# Mutating a minibinder against a C4-dicarboxylate ABC transporter

The binder covered a mostly helical, largely hydrophobic surface of a C4-dicarboxylate ABC transporter from a Cytophagales bacterium, rich in leucine, phenylalanine and tyrosine. All structures and binding effects here were computed, and however plausible, they remain unmeasured predictions.

Target sequence, possibly only part of the protein: MPKILLYFSALMSLLYLYFGVYITLSSEVQKVIHFPYNIFVGLLLVGYGGFRVYRFYQLLVKNKND

Starting binder, 89 residues: SLRERLRGIARRLRPHPAPPPIHDVLRIMARGAEAVLDELEEEGLPEEEEEAMIREVIRQLIDNIVPALILAPGDEELREMFAELQAMQ

The binder met the target through its second and third helices. Each step made two binder mutations in the parent, the best design up to that point, so each outcome belonged to the pair.

## Step 1: Val57→Ala and Pro67→Arg

In helix 3, Val57 rested on target Phe8, and Pro67 on target Tyr16 and Phe19. Predicted binding was greatly reduced. The variant could not be placed reliably, so its contacts were unknown. Shrinking one hydrophobic side chain and charging another may have spoiled both aromatic contacts.

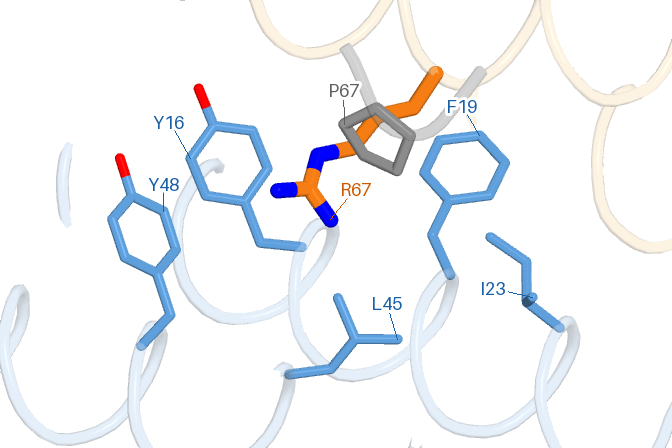
Binder Pro67→Arg near target Tyr16 and Phe19, with the old side chain gray, the new one orange and target residues blue. Each close-up shows one of several predicted models, with close polar atoms joined by dashes; the text follows the consensus of the predictions, so the two can differ.

## Step 2: Glu43→Gln and Pro67→Lys

Glu43, in helix 2, had no lasting target contact, while Pro67 lay against target Tyr16 and Phe19. The calculation strongly disfavored the pair, again finding no dependable binding arrangement. A long, positively charged side chain probably suited this aromatic patch poorly.

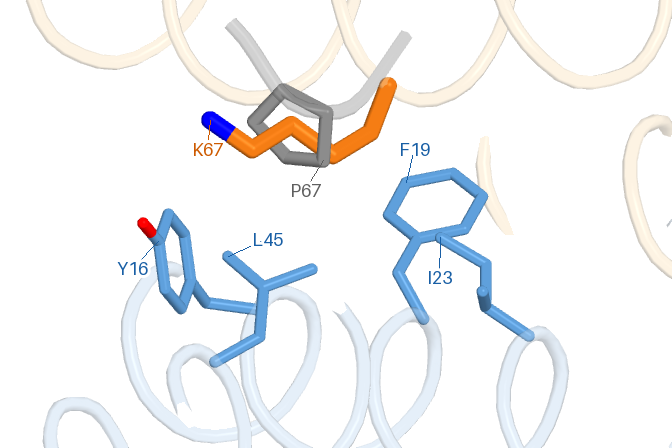
Binder Pro67→Lys near target Tyr16 and Phe19.

## Step 3: Glu39→Pro and Leu71→Phe

Glu39 in helix 2 touched target Ile4, and Leu71 in helix 3 sat among target Phe19, Tyr22, Ile23 and Val29. Predicted binding was weaker. Pro39 kept its contact, but Phe71 retained only target Ile23 and reached target Ile33 and Val41 instead. The ring may have fitted the leucine's site badly, and proline may have strained helix 2.

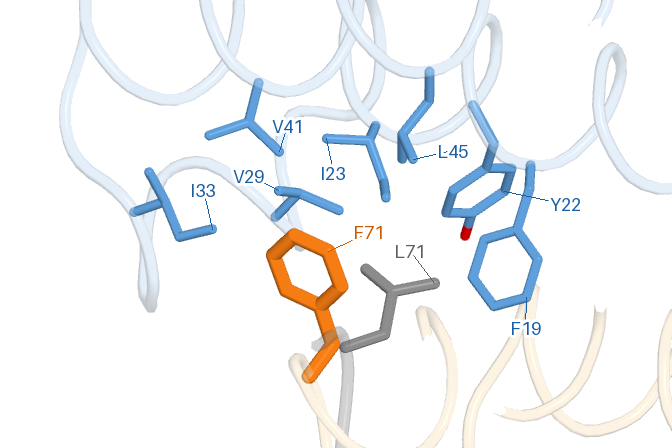
Binder Leu71→Phe among target Phe19, Tyr22, Ile23, Val29, Ile33 and Val41.

## Step 4: Val36→Pro and Ile70→Asn

Val36 in helix 2 met target Phe8, and Ile70 in helix 3 met target Val41. This variant was disfavored by the calculation. Pro36 touched target Ile4 and Phe8, but Asn70 only grazed target Val32, and binder Asn64 lost target Tyr16 and Arg52. Helix distortion and the loss of nonpolar surface were both plausible causes.

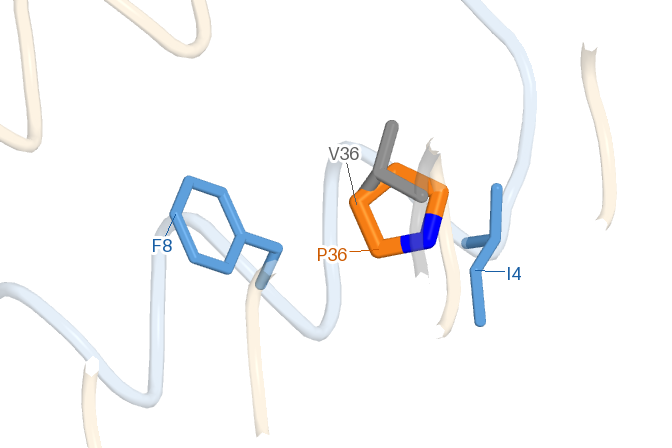
Binder Val36→Pro beside target Ile4 and Phe8.

## Step 5: Val25→Ile and Glu43→Ala

Val25 in helix 2 lay against target Leu15, Tyr18 and Phe19; Glu43 had no regular partner. Predicted binding was essentially unchanged, and the parent was kept. Ile25 made the same contacts and Ala43 gained none, suggesting that the extra methyl group fitted but added little.

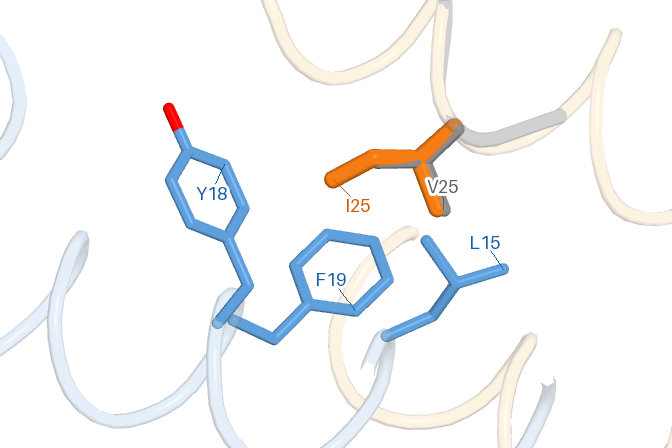
Binder Val25→Ile beside target Leu15, Tyr18 and Phe19.

## Step 6: Met29→Val and Gly32→Trp

In helix 2, Met29 contacted target Met12, while Gly32 skimmed target Phe8. Predicted binding was reduced. Val29 kept its partner and Trp32 spread over target Ile4, Tyr7, Phe8 and Leu11, but helix 3 lost contacts with target Leu5, Phe8 and Tyr16. Binder Arg59 also approached the like-charged target Arg52. Added bulk on one helix may have unseated the other.

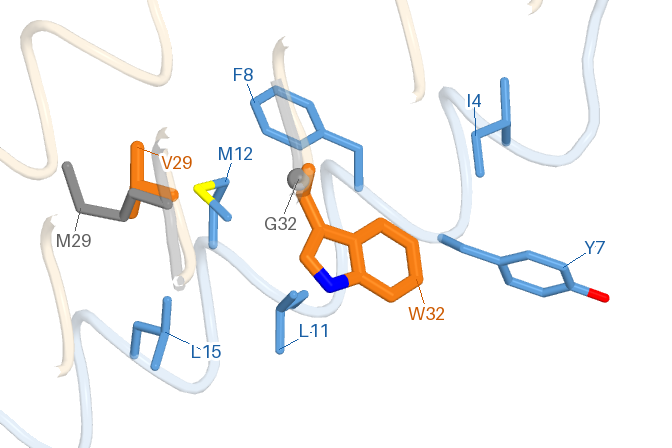
Binder Gly32→Trp and Met29→Val near target Ile4, Tyr7, Phe8, Leu11 and Met12.

## Step 7: Glu39→His and Asp63→Glu

Glu39 touched target Ile4, and Asp63 in helix 3 hydrogen-bonded to target Tyr48. Predicted binding was improved, and this variant became the parent. His39 still touched target Ile4. Glu63 kept the hydrogen bond, lay against target Tyr48 and formed a salt bridge with target Arg52. Its extra methylene probably brought the carboxylate within reach, although His39 could also have contributed.

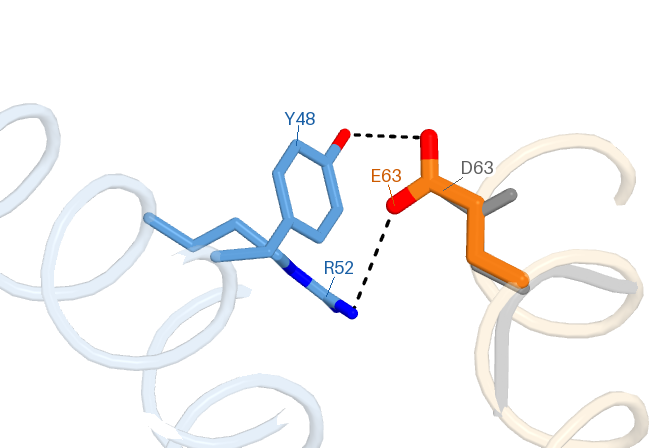
Binder Asp63→Glu with target Tyr48 and Arg52.

## Step 8: Met53→Leu and Gln60→Leu

In helix 3, Met53 covered target Pro2 and Leu5. Gln60 contacted target Phe8, Ser9 and Met12, hydrogen-bonding to the serine. The pair gave weaker predicted binding. Both leucines kept these neighbors, but the hydrogen bond disappeared, possibly leaving the serine hydroxyl covered without a partner.

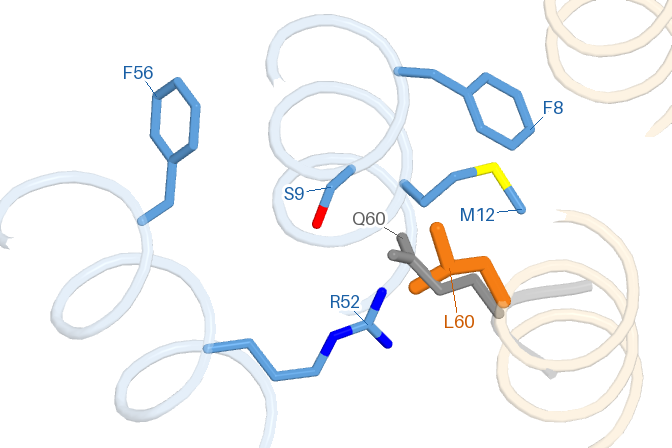
Binder Gln60→Leu near target Phe8, Ser9 and Met12.

## Step 9: Glu63→Met and Leu71→Val

Glu63 engaged target Tyr48 and Arg52, while Leu71 met target Phe19, Tyr22, Ile23 and Val29. Predicted binding was much weaker. Met63 still touched target Tyr48 but made neither polar bond, and Val71 fell short of target Phe19. Target Arg52 also lost its hydrogen bond to binder Asn64 and lay near binder Arg59. Lost charge pairing and looser packing could both have mattered.

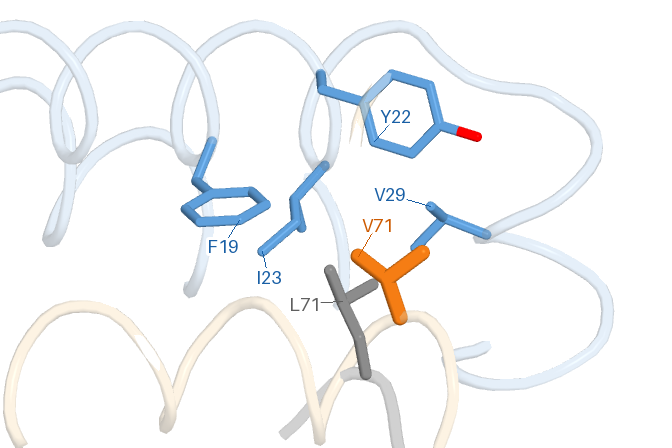
Binder Leu71→Val among target Phe19, Tyr22, Ile23 and Val29.

## Step 10: Ile28→Val and Ile70→Lys

Ile28 in helix 2 rested on target Leu11 and Leu15, and Ile70 on target Val41. The calculation heavily disfavored this variant. Val28 kept both partners, whereas Lys70 merely brushed target Val32. As with Asn70, binder Asn64 lost target Tyr16 and Arg52, and binder Leu71 lost target Tyr22. The repeated pattern suggested that polarity at position 70 unsettled helix 3.

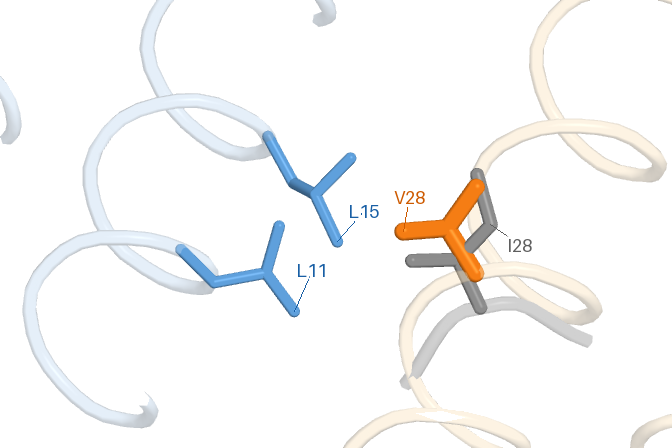
Binder Ile28→Val beside target Leu11 and Leu15.

## Step 11: His39→Val and Glu49→Val

His39 touched target Ile4; Glu49 in helix 3 had no persistent contact. With predicted binding about the same, the parent stayed. Val39 also touched target Ile4, and Val49 found no partner. That contact apparently did not require histidine.

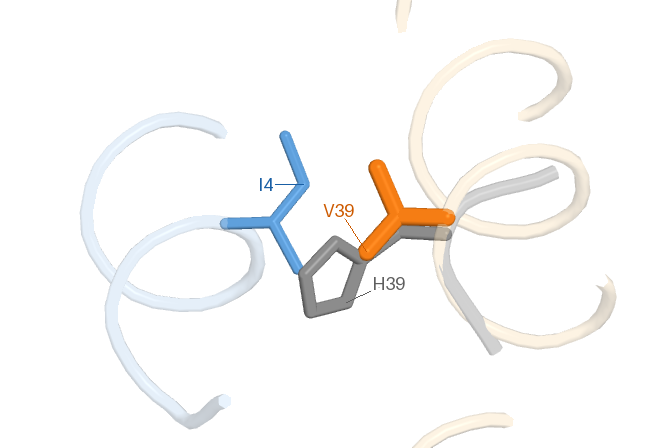
Binder His39→Val beside target Ile4.

## Step 12: Glu48→Pro and Ile70→Leu

Glu48, early in helix 3, made no consistent contact, while Ile70 leaned on target Val41. Predicted binding was stronger, and both mutations were carried forward. Pro48 stayed off the interface, and Leu70 only lightly touched target Val32, Ile33 and Val41, so the contacts did not explain the gain. Proline is often tolerated at a helix's start, and leucine favors helices more than isoleucine does, so either might have steadied the binder.

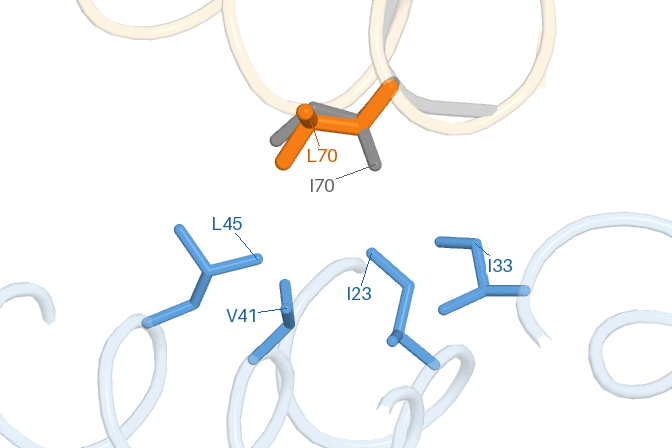
Binder Ile70→Leu near target Ile23, Ile33, Val41 and Leu45.

## Step 13: Val25→Glu and Ala68→Val

Val25 contacted target Leu15, Tyr18 and Phe19, the last shared with binder Ala68 in helix 3. The mutations reduced predicted binding. Glu25 lost target Tyr18, Val68 stayed on target Phe19, and binder Gln60 and Leu61 left target Met12. A charge in this hydrophobic patch, or crowding by valine, may have shifted the interface.

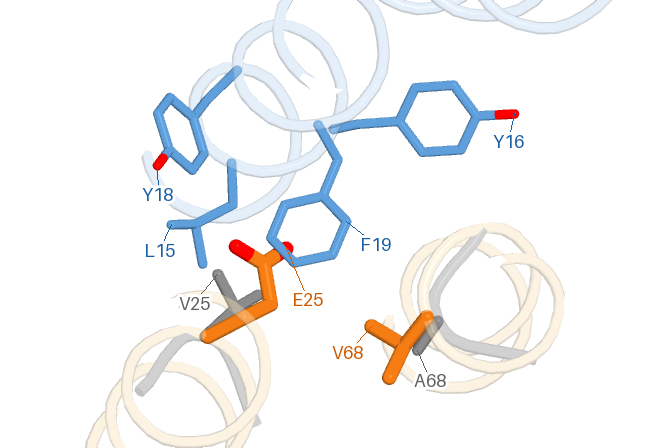
Binder Val25→Glu and Ala68→Val near target Leu15, Tyr16, Tyr18 and Phe19.

## Step 14: Leu61→Phe and Pro73→Ser

Leu61 in helix 3 sat against target Met12, and Pro73, in the following loop, grazed target Val32. Predicted binding was far weaker, and no trustworthy placement emerged to explain why. The ring might have crowded the helices, or serine might have loosened the loop.

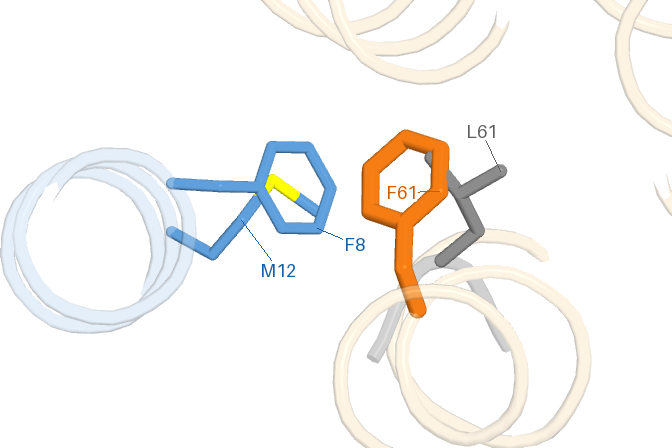
Binder Leu61→Phe near target Phe8 and Met12, with the variant laid onto the parent's pose.

## Step 15: Ala10→Val and Glu76→Ala

Neither Ala10 in helix 1 nor Glu76 in helix 4 had a lasting target contact. Predicted binding was effectively unchanged, so the parent was retained. The replacements also stayed off the interface, which probably explained the neutral result.

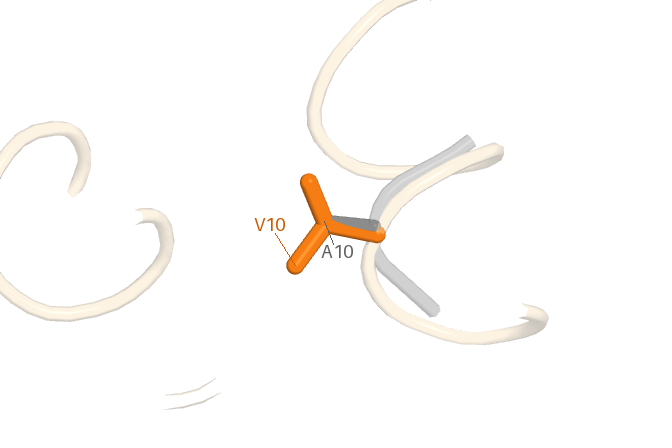
Binder Ala10→Val, with no target residue close enough to be drawn.

## Step 16: Val25→Thr and Pro67→Ile

Val25 met target Leu15, Tyr18 and Phe19, and Pro67 met target Tyr16 and Phe19. The pair was strongly disfavored by the calculation. Thr25 lost target Tyr18. Ile67 added target Leu45, but binder Glu63 parted from target Tyr48. A hydroxyl may have suited position 25 poorly, and isoleucine, like arginine and lysine, may have been too large for position 67.

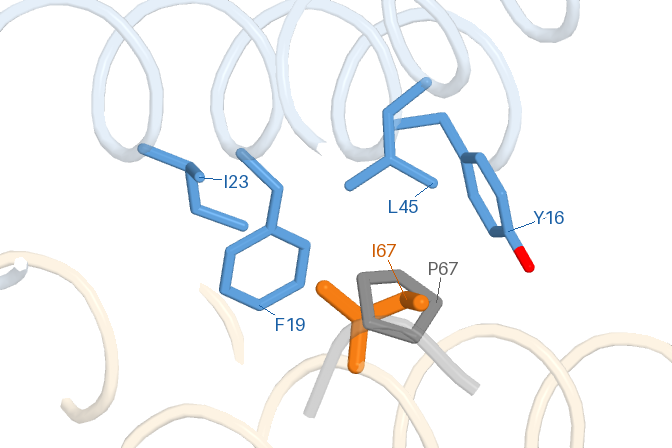
Binder Pro67→Ile near target Tyr16, Phe19 and Leu45.

## The resulting design

The best design came from step 12 and carried Glu39→His, Glu48→Pro, Asp63→Glu and Ile70→Leu. Its predicted binding was much stronger than the starting binder's, and its interface was modelled with confidence.

Final sequence: SLRERLRGIARRLRPHPAPPPIHDVLRIMARGAEAVLDHLEEEGLPEPEEEAMIREVIRQLIENIVPALLLAPGDEELREMFAELQAMQ

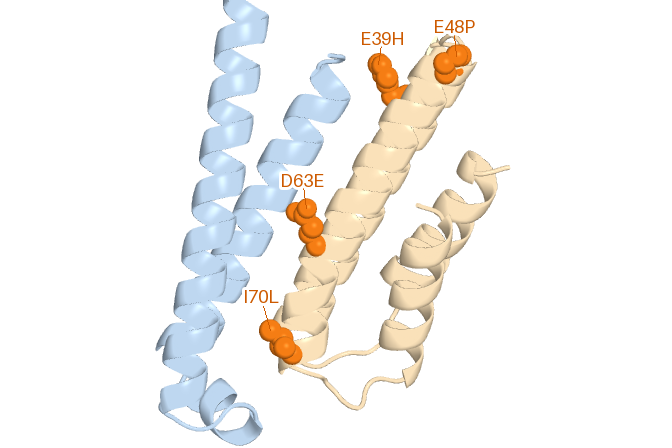
The whole final complex, with the target pale blue, the binder pale orange and side chains that differ from the start as orange spheres.

## What this target wanted from a binder

The predictions favored two helices presenting modestly sized nonpolar side chains. Binder Val36, Met53 and Val57 covered target Leu5 and Phe8; binder Ile28, Met29 and Leu61 covered target Leu11, Met12 and Leu15. Around target Phe19, the preferred binder residues were valine or isoleucine at 25, proline at 67, alanine at 68 and leucine at 71, with leucine at 70 on the rim.

The calculation also favored partners for the target's polar groups: binder Gln60 for target Ser9, binder Asn64 for target Arg52 and the Met12 backbone, and binder Glu63 for target Tyr48 and Arg52. Binder position 39 accepted histidine or valine.

Disfavored pairs included polar residues at binder positions 25 or 70, larger residues at 67, nonpolar residues at 60 or 63, aromatic rings at 32, 61 or 71, and prolines at 36 or 39. These were the changes to avoid, although none was tested alone.